Substitutions in an antibody Fv directed at an AMP-binding enzyme

The target was an AMP-binding enzyme, or one domain of it: MIITSGYRVSPQEVEGAIADHPAVADAAVIGVPDDERGTVPKAFVVTTDEDRQTPELKERIGDRVKDGLAPYEYPRTIEFVDELPKTSTGKVRRQTLRERAGITDS

The starting Fv, numbered sequentially along each chain, was: VH: EVQLVESGGGLVQPGGSLRLSCAASGFTVSDYQMHWVRQSPGKGLEWVARIAQRFGITRYADSVKGRFTISADTSKNTAYLQMNSLRAEDTAIYYCSRTRGGGDPALAYWGQGTLVTVSS VL: DIQMTQSPILLSASVGDRVTITCRASQDVDDYLAWYQQRTNGSPRLLIYSASTLQSGVPSRFSGSRSGTDFTLTISSLQPEDIADYYCQQQWSDVYTFGAGTKVEIK

Modelled complex:
């Protein structure tokens, strides 16, 4: 659960919207610190075609997702990754993504 | 050309049910957020519900939660509002609307509205 | 829910006047604020989206601006066809709240 500007954001709902895009093979969403809103969503996206990880594709994925979500749910950033860190049962290792984003838990 | 045509309004008794339809043309309903907005006689606009069918997302105003259900059928290119447990305060013109798109949530396209009257 | 406080409720002005309508959001909505016009017996019509961007086909005498949570719709020179009700709408949260509306009339 991500809290942004006092609103609850379901990472699963945002991930589902991102994963609906035909260029997206997999997606994971975590909360990252933000000076204005406390925490904002950040998406890590695995594309179906690794050779086309361009700023333009990032924008198209973002625009597609924005047409389904409320603005407070919009991923503030989208980062392309080659693969998501997963457990042996296929669950995303979210702590690994937090470390990649530079988040140091107390 | 984008067009939205609402239908299904009418007179209904309190506690009754009614289903509104919004027939769409010029676009596919699953590609955009679809909204219902109502306006009571002599009053302002009140947002009622939205659906992003492709993503399985629905949202409702507190005043209608648990009583109204928004849905869409892509094969008929139509959005619906199922209204149950109707009350006198639900009396309004109901507009169907589609967002502008392109990542902007503003409501750029509107139908003509359909009148729902809830009265004994 | 985010409350949208719209003022004035009624605005009487002469043809050619500069007219200003204000909406204040109860919390930050970024630029996710739209303005609509509704003429008598008509459906709403989008005028401004993203706080300040003019919708295609809307006359350039209409403009929108934002200062923090305060949003303004301006008609630079009021025309007779601008007699209508005007609504702001925030589109930031799950529920897309409208302001109460402003009736614009010619005095």
């Amino acid at each position: 659960m991500i809290i942004t500007s006092g609103y609850r954001v379901s990472p699963q709902e945002v991930e589902g919207a991102i994963a609906d895009h035909p260029a997206v093979a997999d997606a994971a969403v975590i909360g990252v610190p933000d000076d204005e809103r406390g925490t904002v969503p950040k998406a890590f996206v695995v594309t179906t075609d690794e050779d086309r990880q361009t700023p333009e594709l990032k924008e198209r994925i973002g625009d597609r997702v924005k047409d389904g979500l409320a603005p407070y749910e919009y991923p503030r950033t989208i980062e392309f990754v080659d693969e998501l860190p997963k457990t042996s049962t296929g669950k995303v290792r979210r702590q690994t993504l937090r470390e990649r984003a530079g988040i140091t838990d107390s | 050309e984008v067009q939205l045509v609402e239908s299904g309004g009418g007179l209904v008794q309190p506690g009754g049910s009614l289903r509104l339809s919004c027939a769409a043309s010029g676009f596919t309903v699953s590609d955009y957020q679809m909204h219902w907005v109502r306006q009571s006689p002599g009053k302002g606009l009140e947002w009622v519900a939205r659906i992003a069918q492709r993503f399985g997302i629905t949202r409702y105003a507190d005043s209608v939660k648990g009583r109204f259900t928004i849905s869409a059928d892509t094969s008929k290119n139509t959005a619906y509002l199922q209204m149950n447990s109707l009350r006198a305060e639900d009396t309004a013109i109901y507009y169907c609307s589609r967002t502008r798109g392109g990542g902007d949530p503003a409501l750029a396209y509107w139908g003509q509205g359909t009148l729902v009257t809830v009265s004994s | 829910d985010i409350q949208m406080t719209q003022s004035p409720i009624l605005l009487s002005a002469s043809v050619g006047d500069r007219v200003t309508i204000t909406c204040r959001a109860s919390q930050d909505v970024d630029d996710y604020l739209a303005w609509y016009q509704q003429r008598t017996n008509g459906s709403p019509r989008l005028l401004i989206y993203s706080a300040s961007t003019l919708q295609s086909g809307v006359p350039s005498r209409f403009s929108g601006s934002r200062s923090g949570t305060d949003f303004t719709l301006t008609i630079s020179s009021l025309q007779p066809e601008d007699i209508a009700d005007y609504y702001c709408q925030q589109q930031w949260s799950d529920v897309y709240t409208f302001g109460a509306g402003t009736k614009v009339e010619i005095k």

All structures were computed, and every statement about binding rests on a predicted score for the interface rather than a measurement.

The first variant, heavy G103->P, had lower predicted affinity than its parent, the starting design. The backbone of this CDR-H3 glycine had hydrogen-bonded to target D67. Proline lacks an amide hydrogen and restricts the backbone, either of which could have disrupted that bond, although the variant could not be placed reliably.

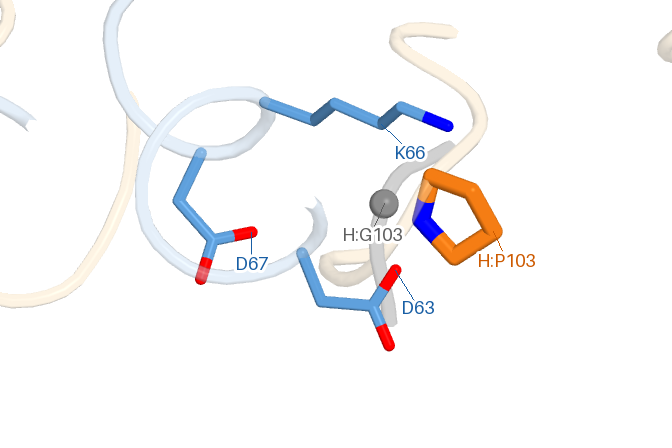
Heavy G103->P near target D63, K66 and D67, with the old side chain in gray, the new in orange and target residues in blue. In every panel, a dashed line is a polar contact in that particular model; the discussion ignores those that don't recur across predictions.

Heavy Q33->E/R54->Y was also expected to reduce affinity. Heavy Q33 had hydrogen-bonded to the backbone of target D67 and L69, while heavy R54 lay against target D20 and R64. The new binding mode was uncertain, but adding an acid and removing a base near these aspartates was plausibly unfavorable.

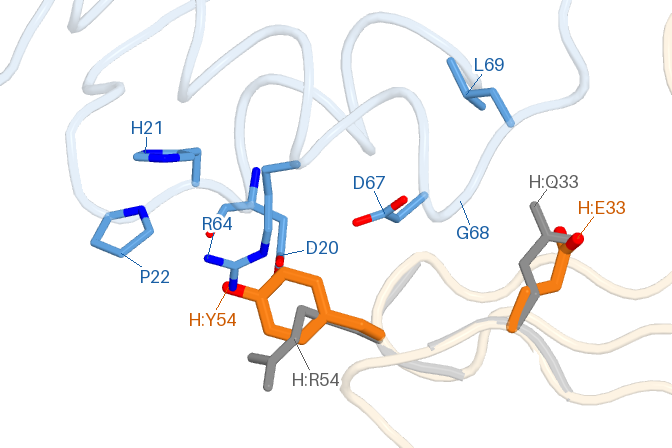
Heavy Q33->E/R54->Y, laid onto the parent's pose, near target D20, R64 and D67 to L69.

Heavy G101->V was predicted to be neutral and was not retained. The glycine had only grazed target D67, and valine made no persistent contact, suggesting that this position contributed little.

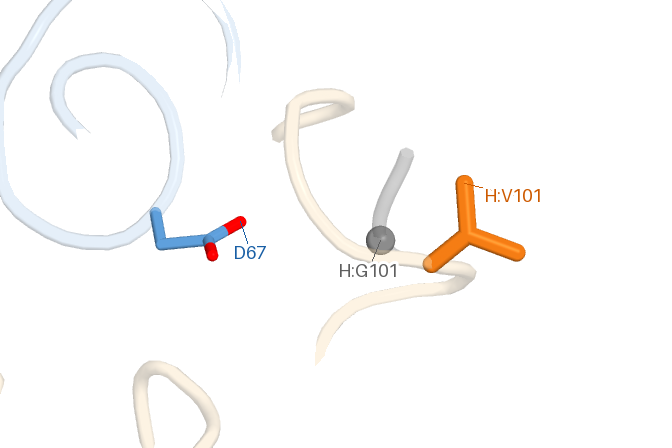
Heavy G101->V near target D67.

Heavy Q33->M/light D30->E was superior by the score and became the parent. Methionine traded the glutamine's hydrogen bonds for nonpolar contact with target G68 and L69. In CDR-L1, the longer glutamate kept the salt bridge to target R37 and reached R76 as well, while light D28 gained contact with R37. Either substitution could have supplied the gain.

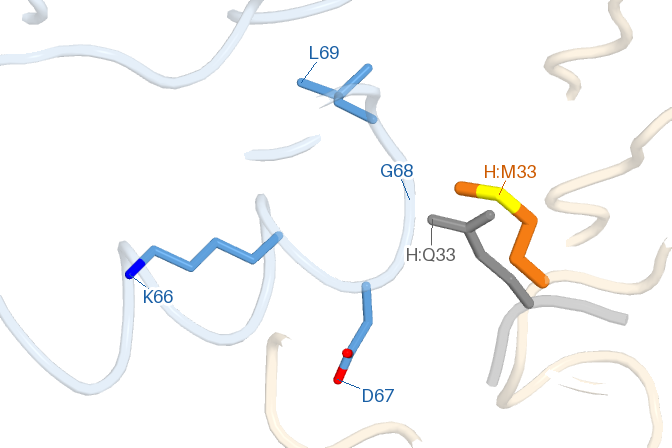
Heavy Q33->M near target K66, D67, G68 and L69.

Predicted affinity fell sharply with heavy R59->H/light D28->R. In the parent, heavy R59 formed salt bridges with target E13 and E73, and light D28 with target R37. No dependable pose emerged, but the shorter, mostly neutral histidine probably could not serve the glutamates, and the new arginine would have faced a like charge.

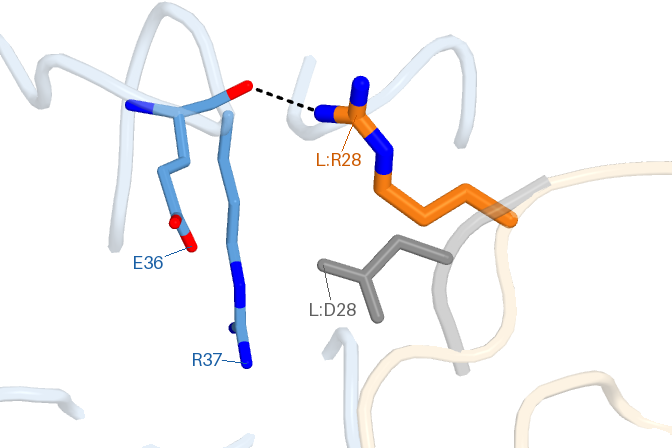
Light D28->R near target E36 and R37.

Light E30->I was expected to hurt. Isoleucine cannot form the salt bridges that glutamate had made with target R37 and R76. Although its placement was unresolved, this lone substitution supported a preference for an acid here.

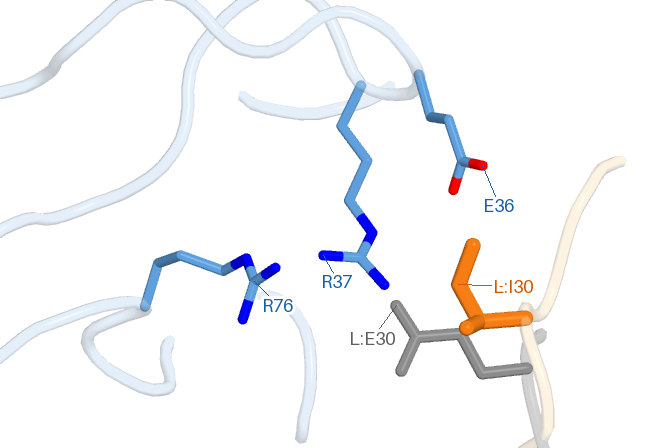
Light E30->I near target E36, R37 and R76.

The variant light D28->W/Y96->W was inferior by the score. Light W28 gave up the aspartate's salt bridge and backbone hydrogen bond to target R37, and light W96, like the tyrosine, only brushed target A70 and P71. The backbone hydrogen bond between light W92 and target Y72 also disappeared, so the added bulk apparently cost polar contacts without improving packing.

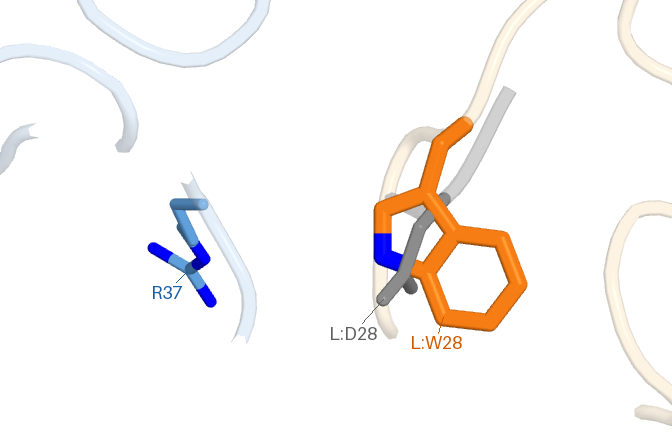
Light D28->W near target R37.

Light Y32->N/W92->P was predicted to be strongly deleterious. Light Y32 had rested on target P71 and Y74, and light W92 on target R37, P71, Y72 and R76. The variant was not docked with confidence, but losing both rings probably stripped the cover from target P71, and proline may have distorted the backbone bonded to target Y72.

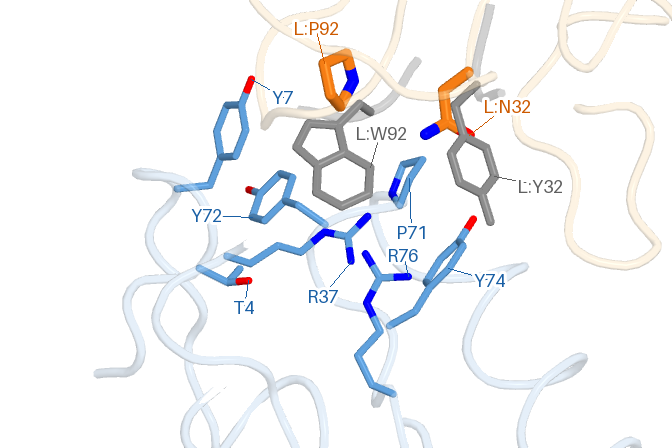
Light Y32->N/W92->P near target R37, P71, Y72, Y74 and R76.

Heavy A52->S/light Q55->A was expected to enhance affinity, and both substitutions were carried forward. Serine preserved the alanine's close fit against target G68 and added a hydrogen bond to its backbone. Light position 55 had no lasting target contact before or after, making serine the likelier contributor, though it was not tested alone.

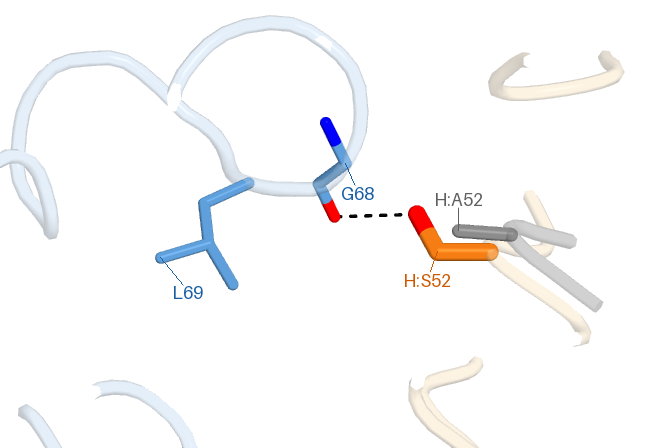
Heavy A52->S near target G68 and L69.

With heavy D31->S/F55->K, predicted affinity was much lower. Heavy D31 had been marginal to target D67, whereas heavy F55 covered target A17, D20 and G68. The new geometry was uncertain, but a flexible, charged lysine was probably a poor replacement for a flat ring on this helical surface.

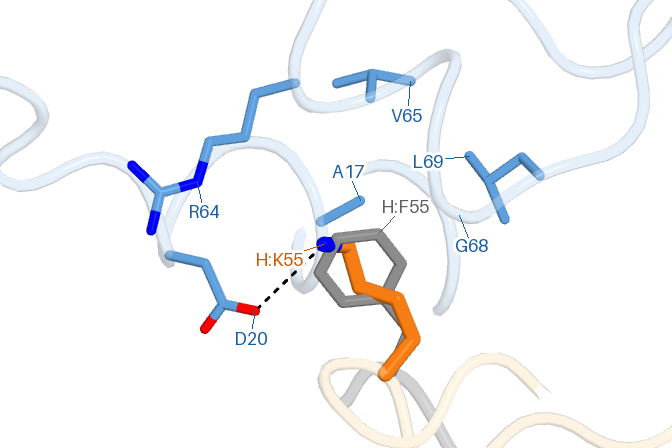
Heavy F55->K near target A17, D20, R64 and G68.

Heavy Y32->R/light D28->E was predicted to be deleterious. Heavy position 32 remained at the fringe of target D67. Light E28 kept the aspartate's charge but lost its salt bridge and backbone hydrogen bond to target R37, suggesting that length mattered as well as charge.

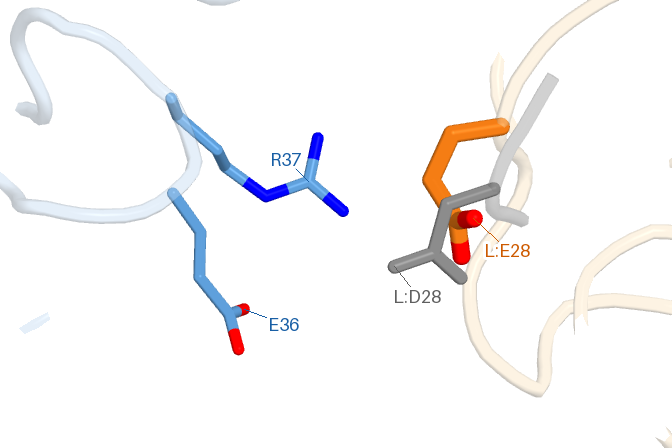
Light D28->E near target E36 and R37.

Predicted affinity was higher with light D94->P, which gave the next parent. Proline lay against target Y7 and Y72, as aspartate had. Heavy R59 gained a hydrogen bond to target Y72, while light D28 lost its salt bridge to target R37. A nonpolar ring may have suited the tyrosines better, or stiffened CDR-L3 in a useful shape.

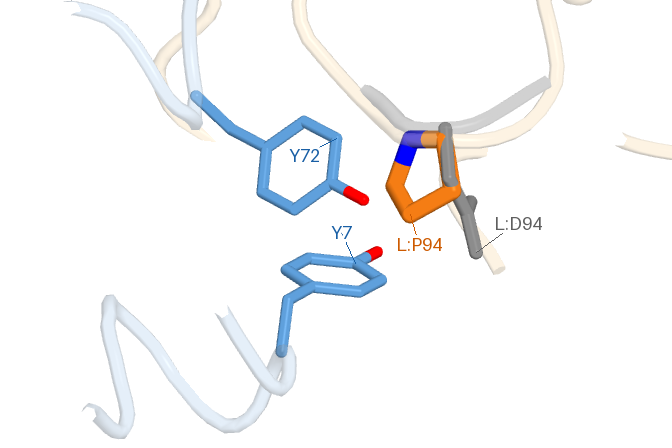
Light D94->P near target Y7 and Y72.

Heavy M33->R/light Q91->G was far inferior by the score. Heavy M33 had fitted against target G68 and L69, while light Q91 scarcely reached target P71. With no trustworthy pose, the cause remained open; arginine may have been too large and polar for the site, or glycine may have loosened CDR-L3.

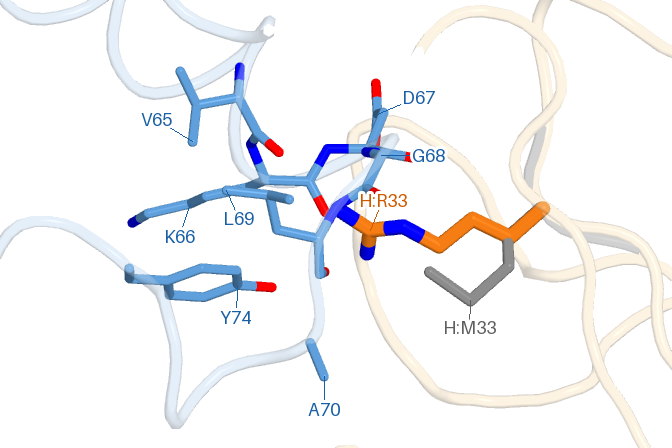
Heavy M33->R, laid onto the parent's pose, near target D67, G68, L69 and A70.

Light S93->G/P94->D was expected to reduce affinity greatly. Glycine lost most of the serine's contact with target Y7, and the restored aspartate hydrogen-bonded to target Y72, while heavy R59 and light W92 lost their bonds to that residue. Renewed CDR-L1 contacts with target R37 did not compensate. The loss exceeded the earlier gain from proline, suggesting that glycine also hurt.

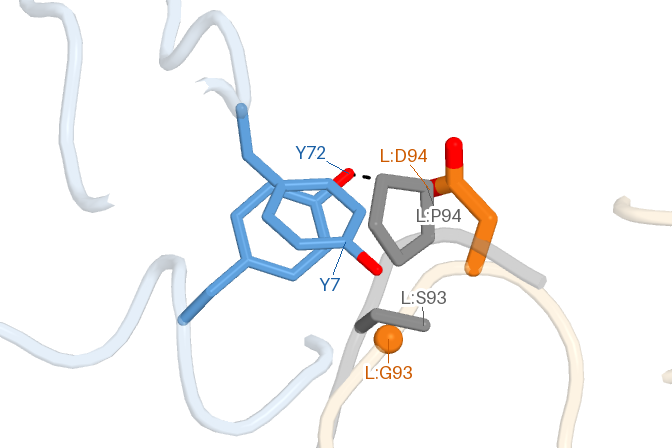
Light S93->G/P94->D near target Y7 and Y72.

A large drop in predicted affinity accompanied heavy F55->R/G103->S. Arginine retained the phenylalanine's neighbors and added a salt bridge to target D20 and a hydrogen bond to the backbone of target G16. Serine contacted target D63 and K66 in place of the glycine's bond to D67. Heavy S52 and R59 lost their hydrogen bonds to target G68 and Y72, so the new polar contacts seemingly came at the expense of the wider fit.

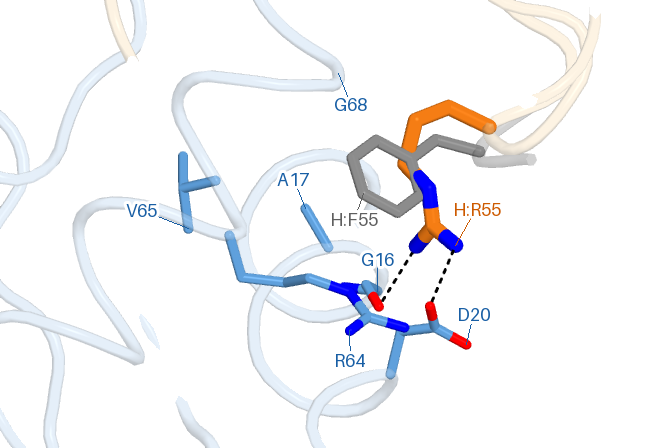
Heavy F55->R near target G16, A17, D20 and G68.

Heavy M33->L/light Y96->E was predicted to be beneficial and was retained. Leucine sat against target D67 and G68, where methionine had met G68 and L69. Light E96 gave up the tyrosine's contact with target A70. Heavy P105 now met target P71, while heavy S52 lost its hydrogen bond to target G68. These exchanges did not clearly explain the gain.

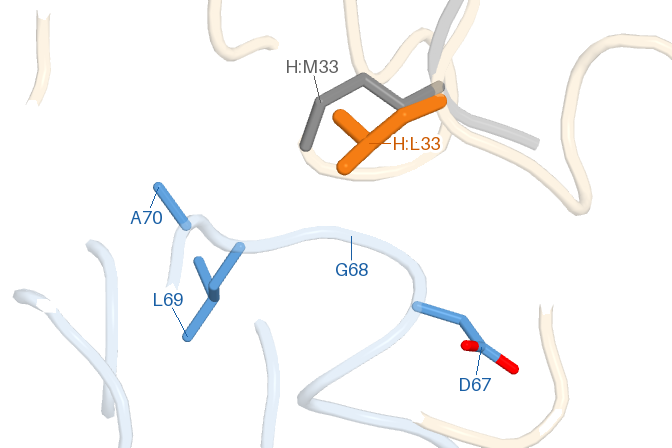
Heavy M33->L near target D67, G68, L69 and A70.

This last variant was the best overall, with a confidently modelled interface and much higher predicted affinity than the starting design. It carried heavy Q33->L/A52->S and light D30->E/Q55->A/D94->P/Y96->E: VH: EVQLVESGGGLVQPGGSLRLSCAASGFTVSDYLMHWVRQSPGKGLEWVARISQRFGITRYADSVKGRFTISADTSKNTAYLQMNSLRAEDTAIYYCSRTRGGGDPALAYWGQGTLVTVSS VL: DIQMTQSPILLSASVGDRVTITCRASQDVEDYLAWYQQRTNGSPRLLIYSASTLASGVPSRFSGSRSGTDFTLTISSLQPEDIADYYCQQQWSPVETFGAGTKVEIK

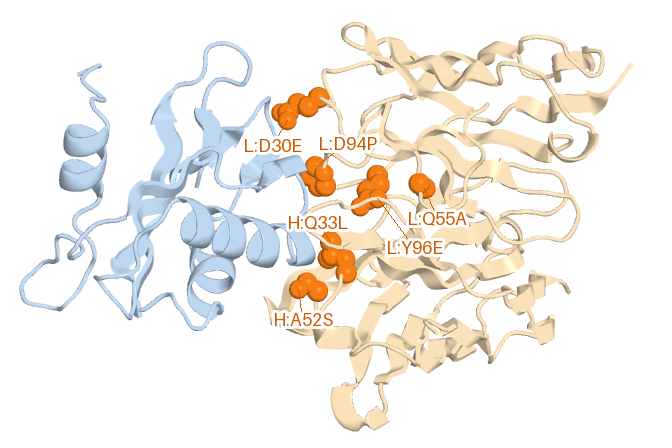
The final complex, with the target in pale blue, the binder in pale orange and side chains differing from the start as orange spheres.

Overall, the predictions favored close, uncharged packing along target D67 to Y74. On the heavy chain this meant leucine or methionine at 33, a small serine at 52, phenylalanine at 55 and glycine at 103, whose backbone bonded to target D67. On the light chain it meant aromatic rings at 32 and 92 over target P71, with S93 and P94 beside target Y7 and Y72. Complementary charges were favored around this patch: heavy R54 toward target D20, heavy R59 toward target E13 and E73, and light D28 and E30 toward target R37, with E30 also reaching R76.

The predictions argued against charged residues at heavy 33 or 55, replacing heavy G103, removing the light-chain rings or acids at these contacts, and introducing glycine into CDR-L3. Only the preferences at light 30, light 94 and heavy 103 were supported by single substitutions; the others were inferred from paired changes and modelled contacts.